# Mutating a nanobody against an acyl carrier protein

The target is an acyl carrier protein from Bacteroidota, one of a family of small proteins that shuttle acyl chains between enzymes.

Target sequence: MVDKDLFLAGFRDLFDETDPQEIQFETQYKDLEEWSSLTVLSLIVHFEDNYKVKLSPVNIQESSTVDDLYKLIV

Starting nanobody sequence: EVQLVESGGGLVQAGGSLGLSCSASGLTSNYDTRGWYRQAPGKQREFVARISFLGRTKYADTVKGRFTISRDNAKNTVYLQMNSLKPEDTAVYYCSSLDTSNDYYWGQGTLVTVSS

Here is the predicted structure of the unmutated complex.
């Protein structure tokens, strides 16, 4: 089972320019200014490498918050 | 209670080097993002450097290439190595911790004075 706090720490690391304080479980991550095709690719790689979960376009489309993403790996 | 304690500040000549450290107590997790900020007289506190739980670093443009942040999780201590110091680096330096509950904790500050 993935520690929720560890998940958040890892998610924050996907962003180079975004202050980590802006990124919380309730944050609508697709509204972040840095959200882009590059960060989408980073997210997909991160999930596969760290959680062995293959994110699909539908998964990303249907999620809105960081917490929604976490729920995909439990 | 969470306590962050800076040390290593002092007076140094321009072009010199200085190492700061910040020990923490009361933190229950190594998942935090640790950082350094500074505040010069009459100015707003500004970001200097941060280091994530996983060791990923970011630096302000004004210090990039001169300052190095590192952490020792076994000692709950974060370090800032400052090289090629300039008078404009003169400030009170504060360490910080941002936990996953989004609470920022701050140290008391340590003064760094860079003389020309």

The site lies near the target's N-terminus. A helix presents Asp5, Leu6, Leu8, Ala9, Arg12 and Asp13, an acidic loop carries Asp16 and Glu17, and a short helical stretch holds Pro20 and Gln21. The nanobody meets this surface with its three binding loops, CDR1, CDR2 and CDR3.

All structures and binding outcomes here come from computer prediction, not from measurement. Each variant is made from the best design so far, called the reference, and compared with it. Mutations are always in the binder, which is numbered sequentially rather than by an antibody scheme.

## 1. What does Tyr31Arg do?

The variant ranks worse than the starting design. In CDR1, Tyr31 rests against the target's Asp3, Asp5 and Leu6. Arginine could in principle pair with the aspartates, but the variant has no reliable placement on the target, which suggests that positive charge here cannot replace the ring's packing.

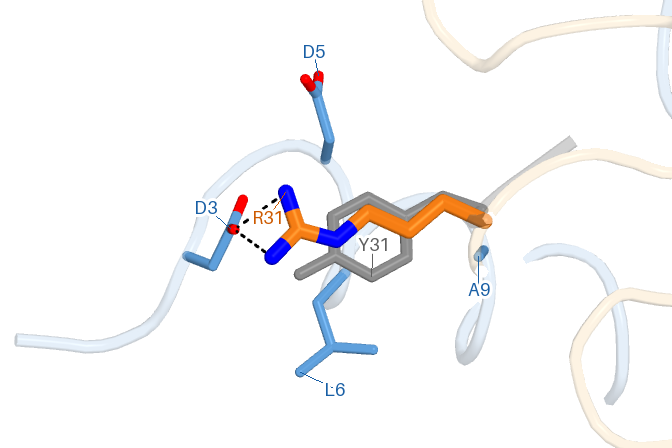
Tyr31Arg, with the old side chain in gray, the new one in orange, and the target's Asp3, Asp5, Leu6 and Ala9 in blue. In every panel, a dashed line is a polar contact in that particular model; the text follows the consensus of the predictions, so the two can differ.

## 2. How do Arg50Gly and Asn102Glu fare together?

The pair is predicted to bind worse. In the reference, Arg50 of CDR2 lies against target Pro20, while Asn102 of CDR3 hydrogen-bonds to target Arg12 and the Gln21 backbone. Glycine removes a side chain, and glutamate lacks asparagine's hydrogen-bond donor. Either could matter, but the new complex is too uncertain to tell.

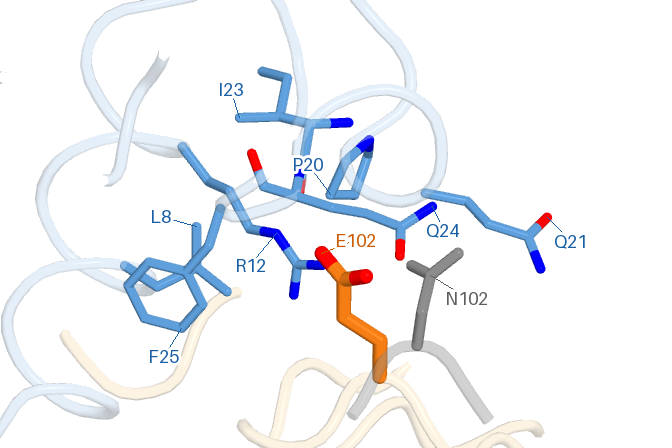
Asn102Glu, overlaid on the reference pose, near target Arg12, Gln21 and Gln24.

## 3. What follows from Phe53Tyr, Leu98Tyr and Thr100Tyr?

This variant underperforms in silico. Binder Phe53 has no consistent contact at this stage, but in CDR3, Leu98 sits against target Pro20 and Gln21, and Thr100 hydrogen-bonds to target Asp5. Two large rings may crowd that loop, although there is no dependable structure to confirm it.

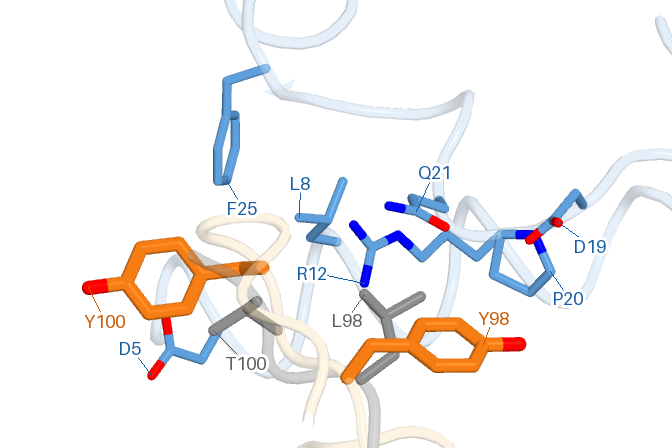
Thr100Tyr and Leu98Tyr with target Asp5, Leu8, Pro20 and Gln21.

## 4. What happens with Tyr31Ile, Leu98Val and Thr100Arg?

The modelled interaction gets weaker. The mutations remove the CDR1 ring from the target helix, shorten the side chain on target Pro20, and put a long residue where threonine fits against target Asp5 and Leu8. The binding geometry becomes unclear, and no single mutation can be blamed.

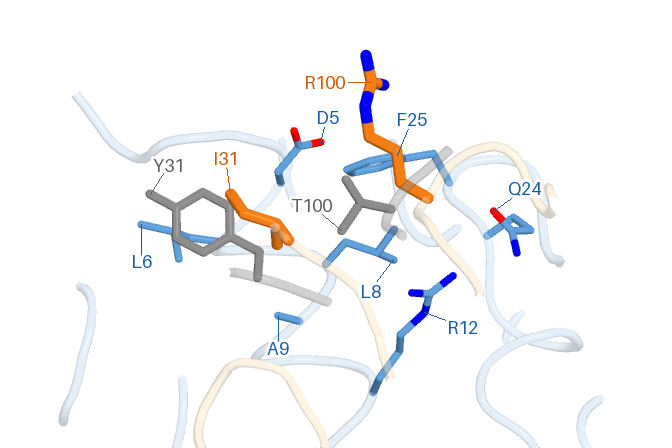
Thr100Arg and Tyr31Ile beside target Asp5, Leu6, Leu8 and Arg12.

## 5. How do Tyr31Leu, Lys58Leu and Leu98Ile compare with the reference?

They rank worse. Lys58 in CDR2 forms a salt bridge with target Glu17, which leucine cannot do, and the other two mutations reshape side chains that touch the target. Lost charge pairing and poorer packing are both plausible, since the variant's own contacts are unresolved.

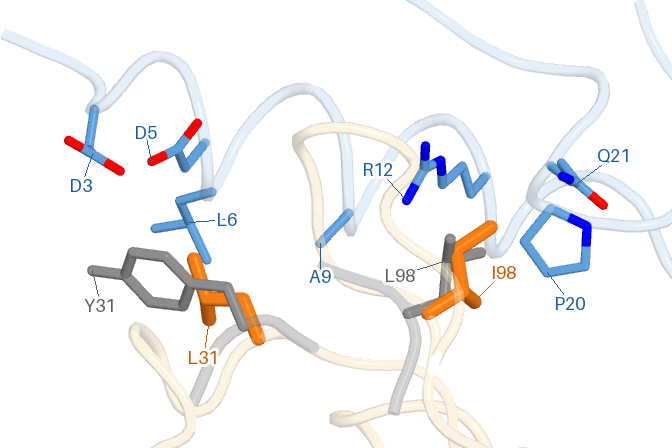
Tyr31Leu and Leu98Ile with target Asp5, Leu6, Pro20 and Gln21.

## 6. What is the effect of Tyr31Thr with Asn102Glu?

Predicted binding is worse, and the binder's position is uncertain. Threonine offers target Leu6 less surface than tyrosine does. Glutamate might pair with target Arg12, but it also brings negative charge to an acidic protein. Neither mutation is tested alone.

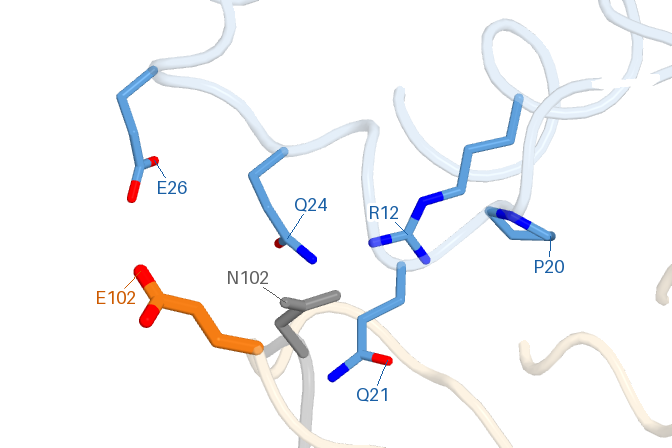
Asn102Glu near target Arg12, Gln21, Gln24 and Glu26.

## 7. Where do Arg50Pro and Leu98Met leave the design?

It ranks below the reference. Both original residues touch target Pro20, so this variant alters that contact from two sides. Proline may also distort the start of CDR2, and methionine is more flexible than leucine. No trustworthy arrangement emerges to separate these possibilities.

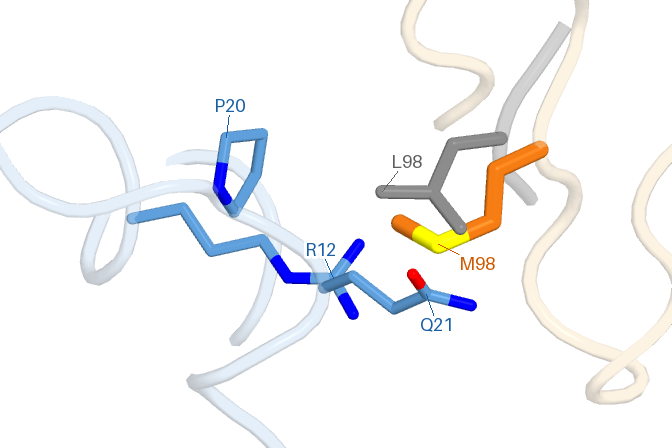
Leu98Met, overlaid on the reference pose, with target Arg12, Pro20 and Gln21.

## 8. What comes of Phe53Tyr, Leu98Asp and Tyr104Asn?

The combination underperforms in silico. Binder Leu98 and Tyr104 both lie against target Gln21 in the reference, whereas the variant cannot be placed with confidence. One likely cost is aspartate at 98, which puts a charge where leucine covers the target's nonpolar Pro20.

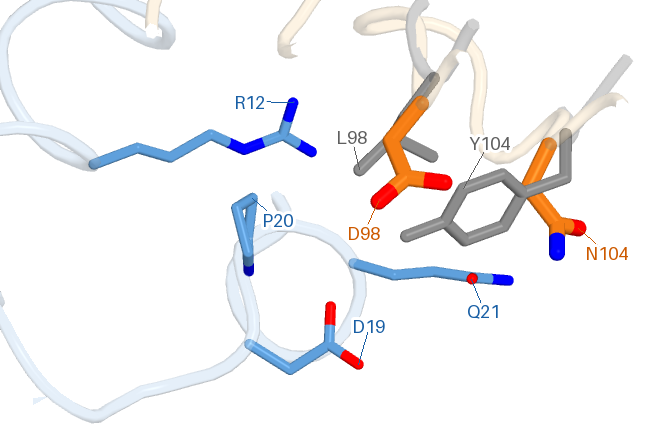
Leu98Asp and Tyr104Asn beside target Asp19, Pro20 and Gln21.

## 9. How does Arg56Trp fare?

It weakens the modelled interaction. Arg56 in CDR2 hydrogen-bonds to the backbone of target Asp13 and forms a salt bridge with target Asp16. With tryptophan, no well-defined complex is predicted. This single mutation suggests that a flexible, positive side chain suits the acidic loop better than a bulky neutral one.

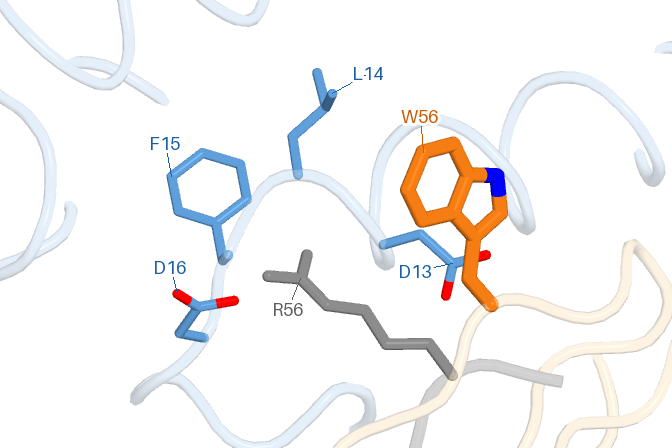
Arg56Trp with target Asp13, Leu14, Phe15 and Asp16.

## 10. What does Lys58Arg do?

The ranking stays about the same, so the reference is kept. Lysine's salt bridge with target Glu17 gives way to a hydrogen bond from arginine to the backbone of target Asp16. The positive charge remains, and one polar contact seems to make up for the other.

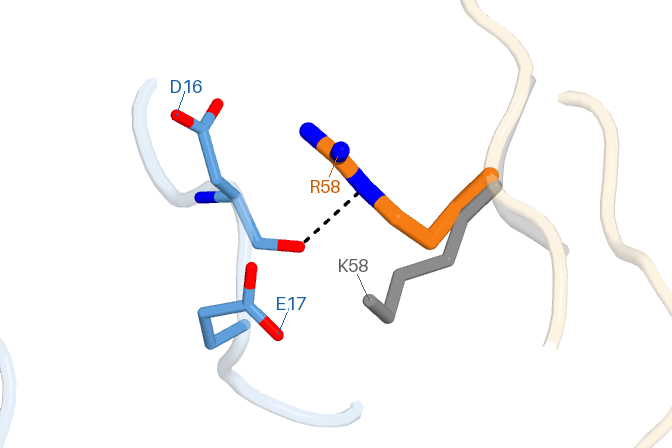
Lys58Arg beside target Asp16 and Glu17.

## 11. What happens with Ser52Thr, Leu54Arg and Tyr104Phe?

The variant is predicted to bind worse. In CDR2, Ser52 hydrogen-bonds to target Asp13 and Leu54 rests on the same residue. Both replacements are larger and may crowd it, while binder position 104 loses its hydroxyl. The new contacts are too uncertain to identify a cause.

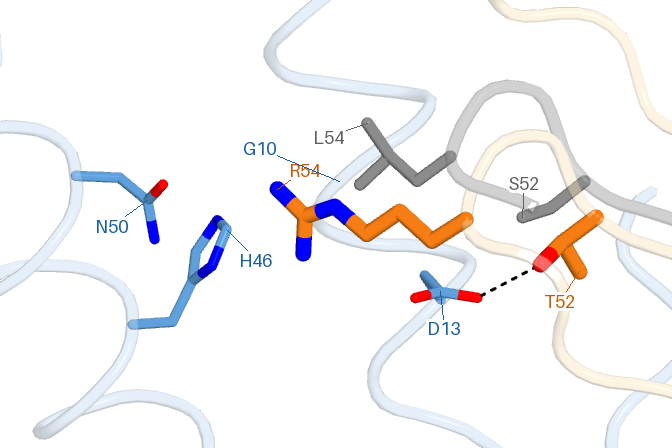
Leu54Arg and Ser52Thr with target Gly10, Asp13, His46 and Asn50.

## 12. How do Leu54Asn, Lys58Arg and Thr100Ser perform?

They come out roughly level with the reference and are not carried forward. Asn54 only grazes target Asp13, while Arg58 reaches both the target's Asp16 backbone and Glu17. Ser100 keeps the hydrogen bond to target Asp5 but loses Leu8, and binder Tyr31 loses target Asp3. The added polar contact may offset the reduced packing.

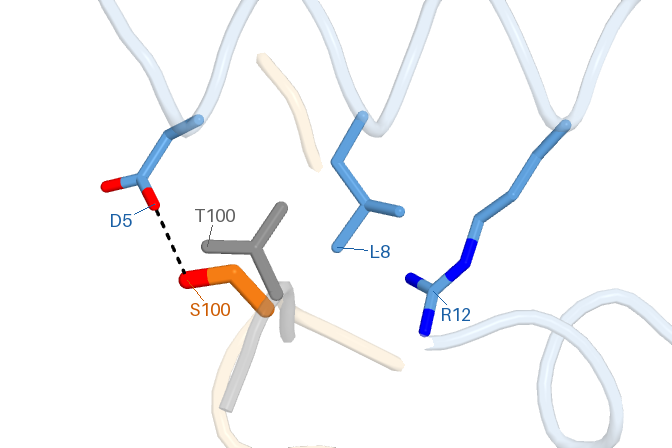
Thr100Ser near target Asp5, Leu8 and Arg12.

## 13. What is the effect of Leu98Thr with Thr100Arg?

The design ranks worse, with no clear binding mode. Threonine is smaller and more polar than the leucine on target Pro20, and arginine may be too long for the spot beside target Asp5. As in variant 4, both positions change together, so their effects cannot be separated.

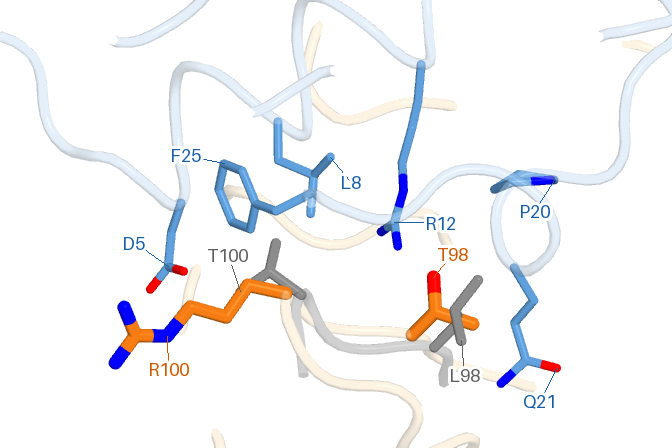
Thr100Arg and Leu98Thr with target Asp5, Leu8, Pro20 and Gln21.

## 14. What follows from Ser52Arg and Leu54Tyr?

The modelled interaction weakens. Two large side chains replace the serine and leucine that meet target Asp13, and the binder's placement becomes unreliable. Together with variant 11, this hints at limited room around that aspartate.

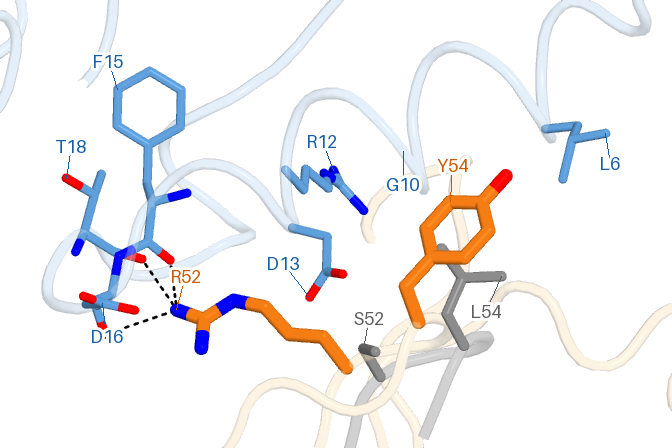
Ser52Arg and Leu54Tyr near target Gly10, Arg12, Asp13 and Asp16.

## 15. How do Leu54Ser and Arg56Lys fare together?

They outperform the starting design in silico, and this variant becomes the reference. Where leucine only leans on target Asp13, Ser54 hydrogen-bonds to it. Lys56 keeps arginine's bond to the target's Asp13 backbone and its salt bridge with Asp16, while its packing shifts from Asp13 to Asp16. The backbone of binder Asp99 also gains a hydrogen bond to target Arg12.

A small hydroxyl is a natural partner for a carboxylate and may explain the gain, but neither mutation can take the credit alone.

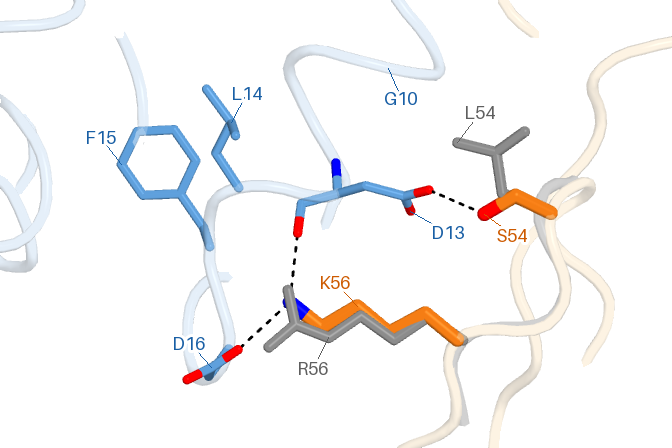
Arg56Lys and Leu54Ser with target Gly10, Asp13 and Asp16.

## 16. What does Lys56Leu do?

It is predicted to bind worse than the new reference. Leucine touches target Asp13 but makes neither the backbone hydrogen bond nor the salt bridge with target Asp16. Like tryptophan in variant 9, it suggests that nonpolar surface is a poor substitute for a charged donor here.

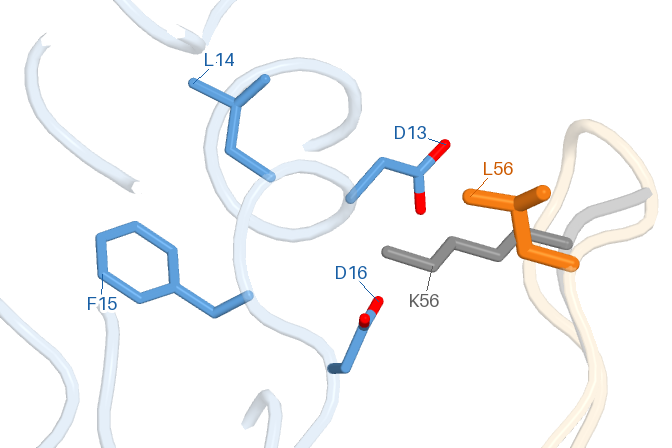
Lys56Leu beside target Asp13, Leu14, Phe15 and Asp16.

## 17. What comes of Thr33Asp, Ser52Ala and Lys56Arg?

This variant ranks far worse. In the reference, Thr33 of CDR1 touches target Pro20 and binder Ser52 bonds to target Asp13. Aspartate brings charge to a nonpolar contact, and alanine removes the bonding hydroxyl. These seem likelier causes than arginine, which makes good contacts in the starting design, but the variant yields no dependable complex to check.

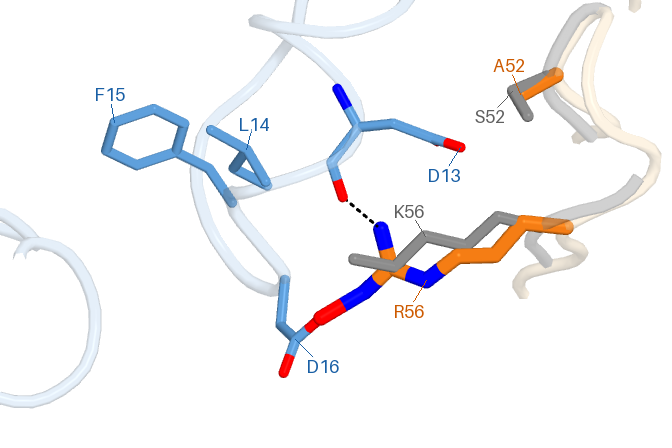
Lys56Arg and Ser52Ala near target Asp13 and Asp16.

## 18. How does Tyr104Gln perform?

It ranks better and joins Ser54 and Lys56 in the reference. Tyrosine at this CDR3 position simply lies against target Gln21, whereas glutamine hydrogen-bonds to it. The gain belongs to this one mutation, probably because an amide, which can both donate and accept hydrogen bonds, suits a polar neighbour.

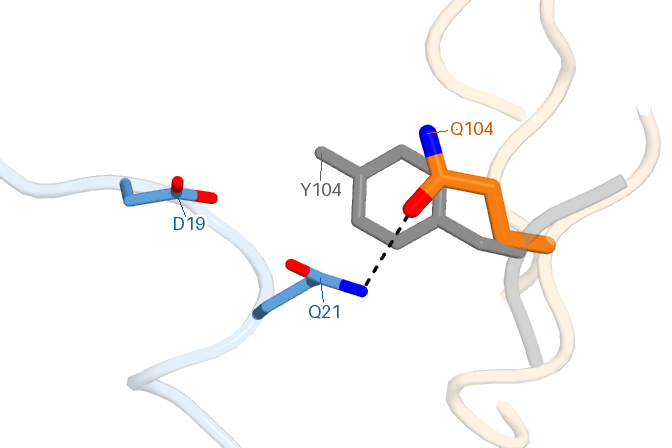
Tyr104Gln with target Asp19 and Gln21.

## 19. What happens with Thr28Lys, Ser29Asn and Asn30Gly?

The modelled interaction gets stronger, and all three mutations are kept. None of the original CDR1 residues at these positions holds a consistent contact. Now Lys28 forms a salt bridge with target Asp5, Asn29 brushes the same residue, and Gly30 makes no lasting contact. The new charge pair is the most visible explanation, though glycine may also help the loop bend.

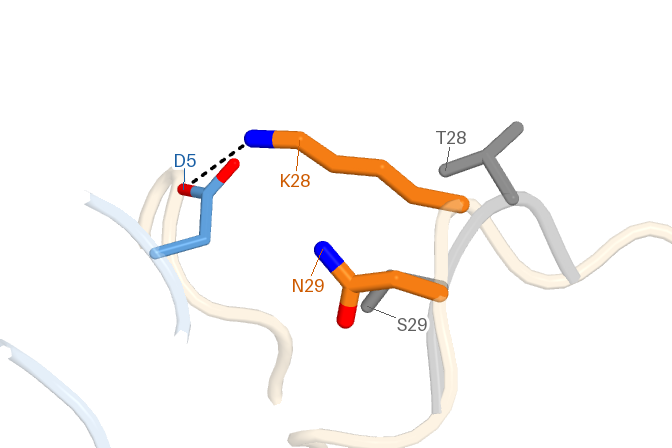
Thr28Lys and Ser29Asn beside target Asp5.

## The resulting design

Variant 19 is the best overall and ranks far better than the start. It carries Thr28Lys, Ser29Asn, Asn30Gly, Leu54Ser, Arg56Lys and Tyr104Gln.

Final sequence: EVQLVESGGGLVQAGGSLGLSCSASGLKNGYDTRGWYRQAPGKQREFVARISFSGKTKYADTVKGRFTISRDNAKNTVYLQMNSLKPEDTAVYYCSSLDTSNDQYWGQGTLVTVSS

Its interface is predicted with moderate confidence. The hydrogen bond from binder Gln104 is not among the final contacts, so that detail deserves caution.

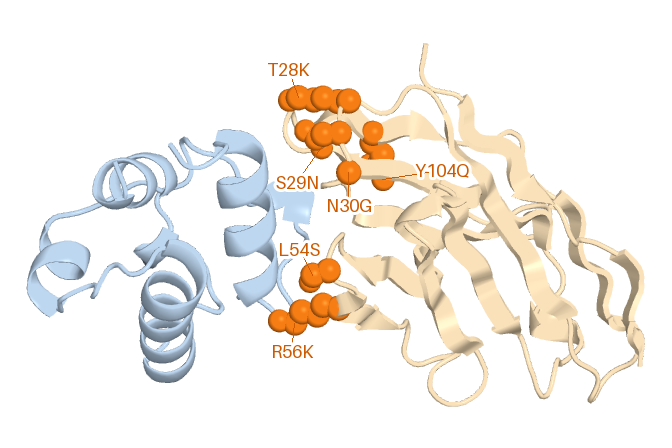
The final complex, with the target in pale blue, the binder in pale orange and the mutated side chains as orange spheres.

## What this target wants from a binder

The predictions favor positive side chains at specific places: binder Lys28, Lys56 and Lys58 pair with target Asp5, Asp16 and Glu17, respectively, and arginine does about as well at 58. Around target Asp13, they favor small hydrogen-bond donors, namely serines at binder positions 52 and 54. In CDR3, Thr100 bonds to target Asp5, Asn102 links target Arg12 and Gln21, and glutamine is preferred to tyrosine at 104.

Packing completes the modelled interface. The binder's aromatic Tyr31 and Phe53 cover target Leu6 and Ala9, while its Thr33, Arg50 and Leu98 surround target Pro20.

The predictions argue most directly against nonpolar residues at binder position 56 and arginine at 31. With less certainty, because the mutations come in groups, they also discourage other replacements of Tyr31, changes to Arg50 or Leu98, bulky residues at 52, 54 and 100, and acidic ones at 33, 98 and 102. Even on this acidic target, added positive charge appears to pay off only where it reaches a partner and leaves the existing packing intact.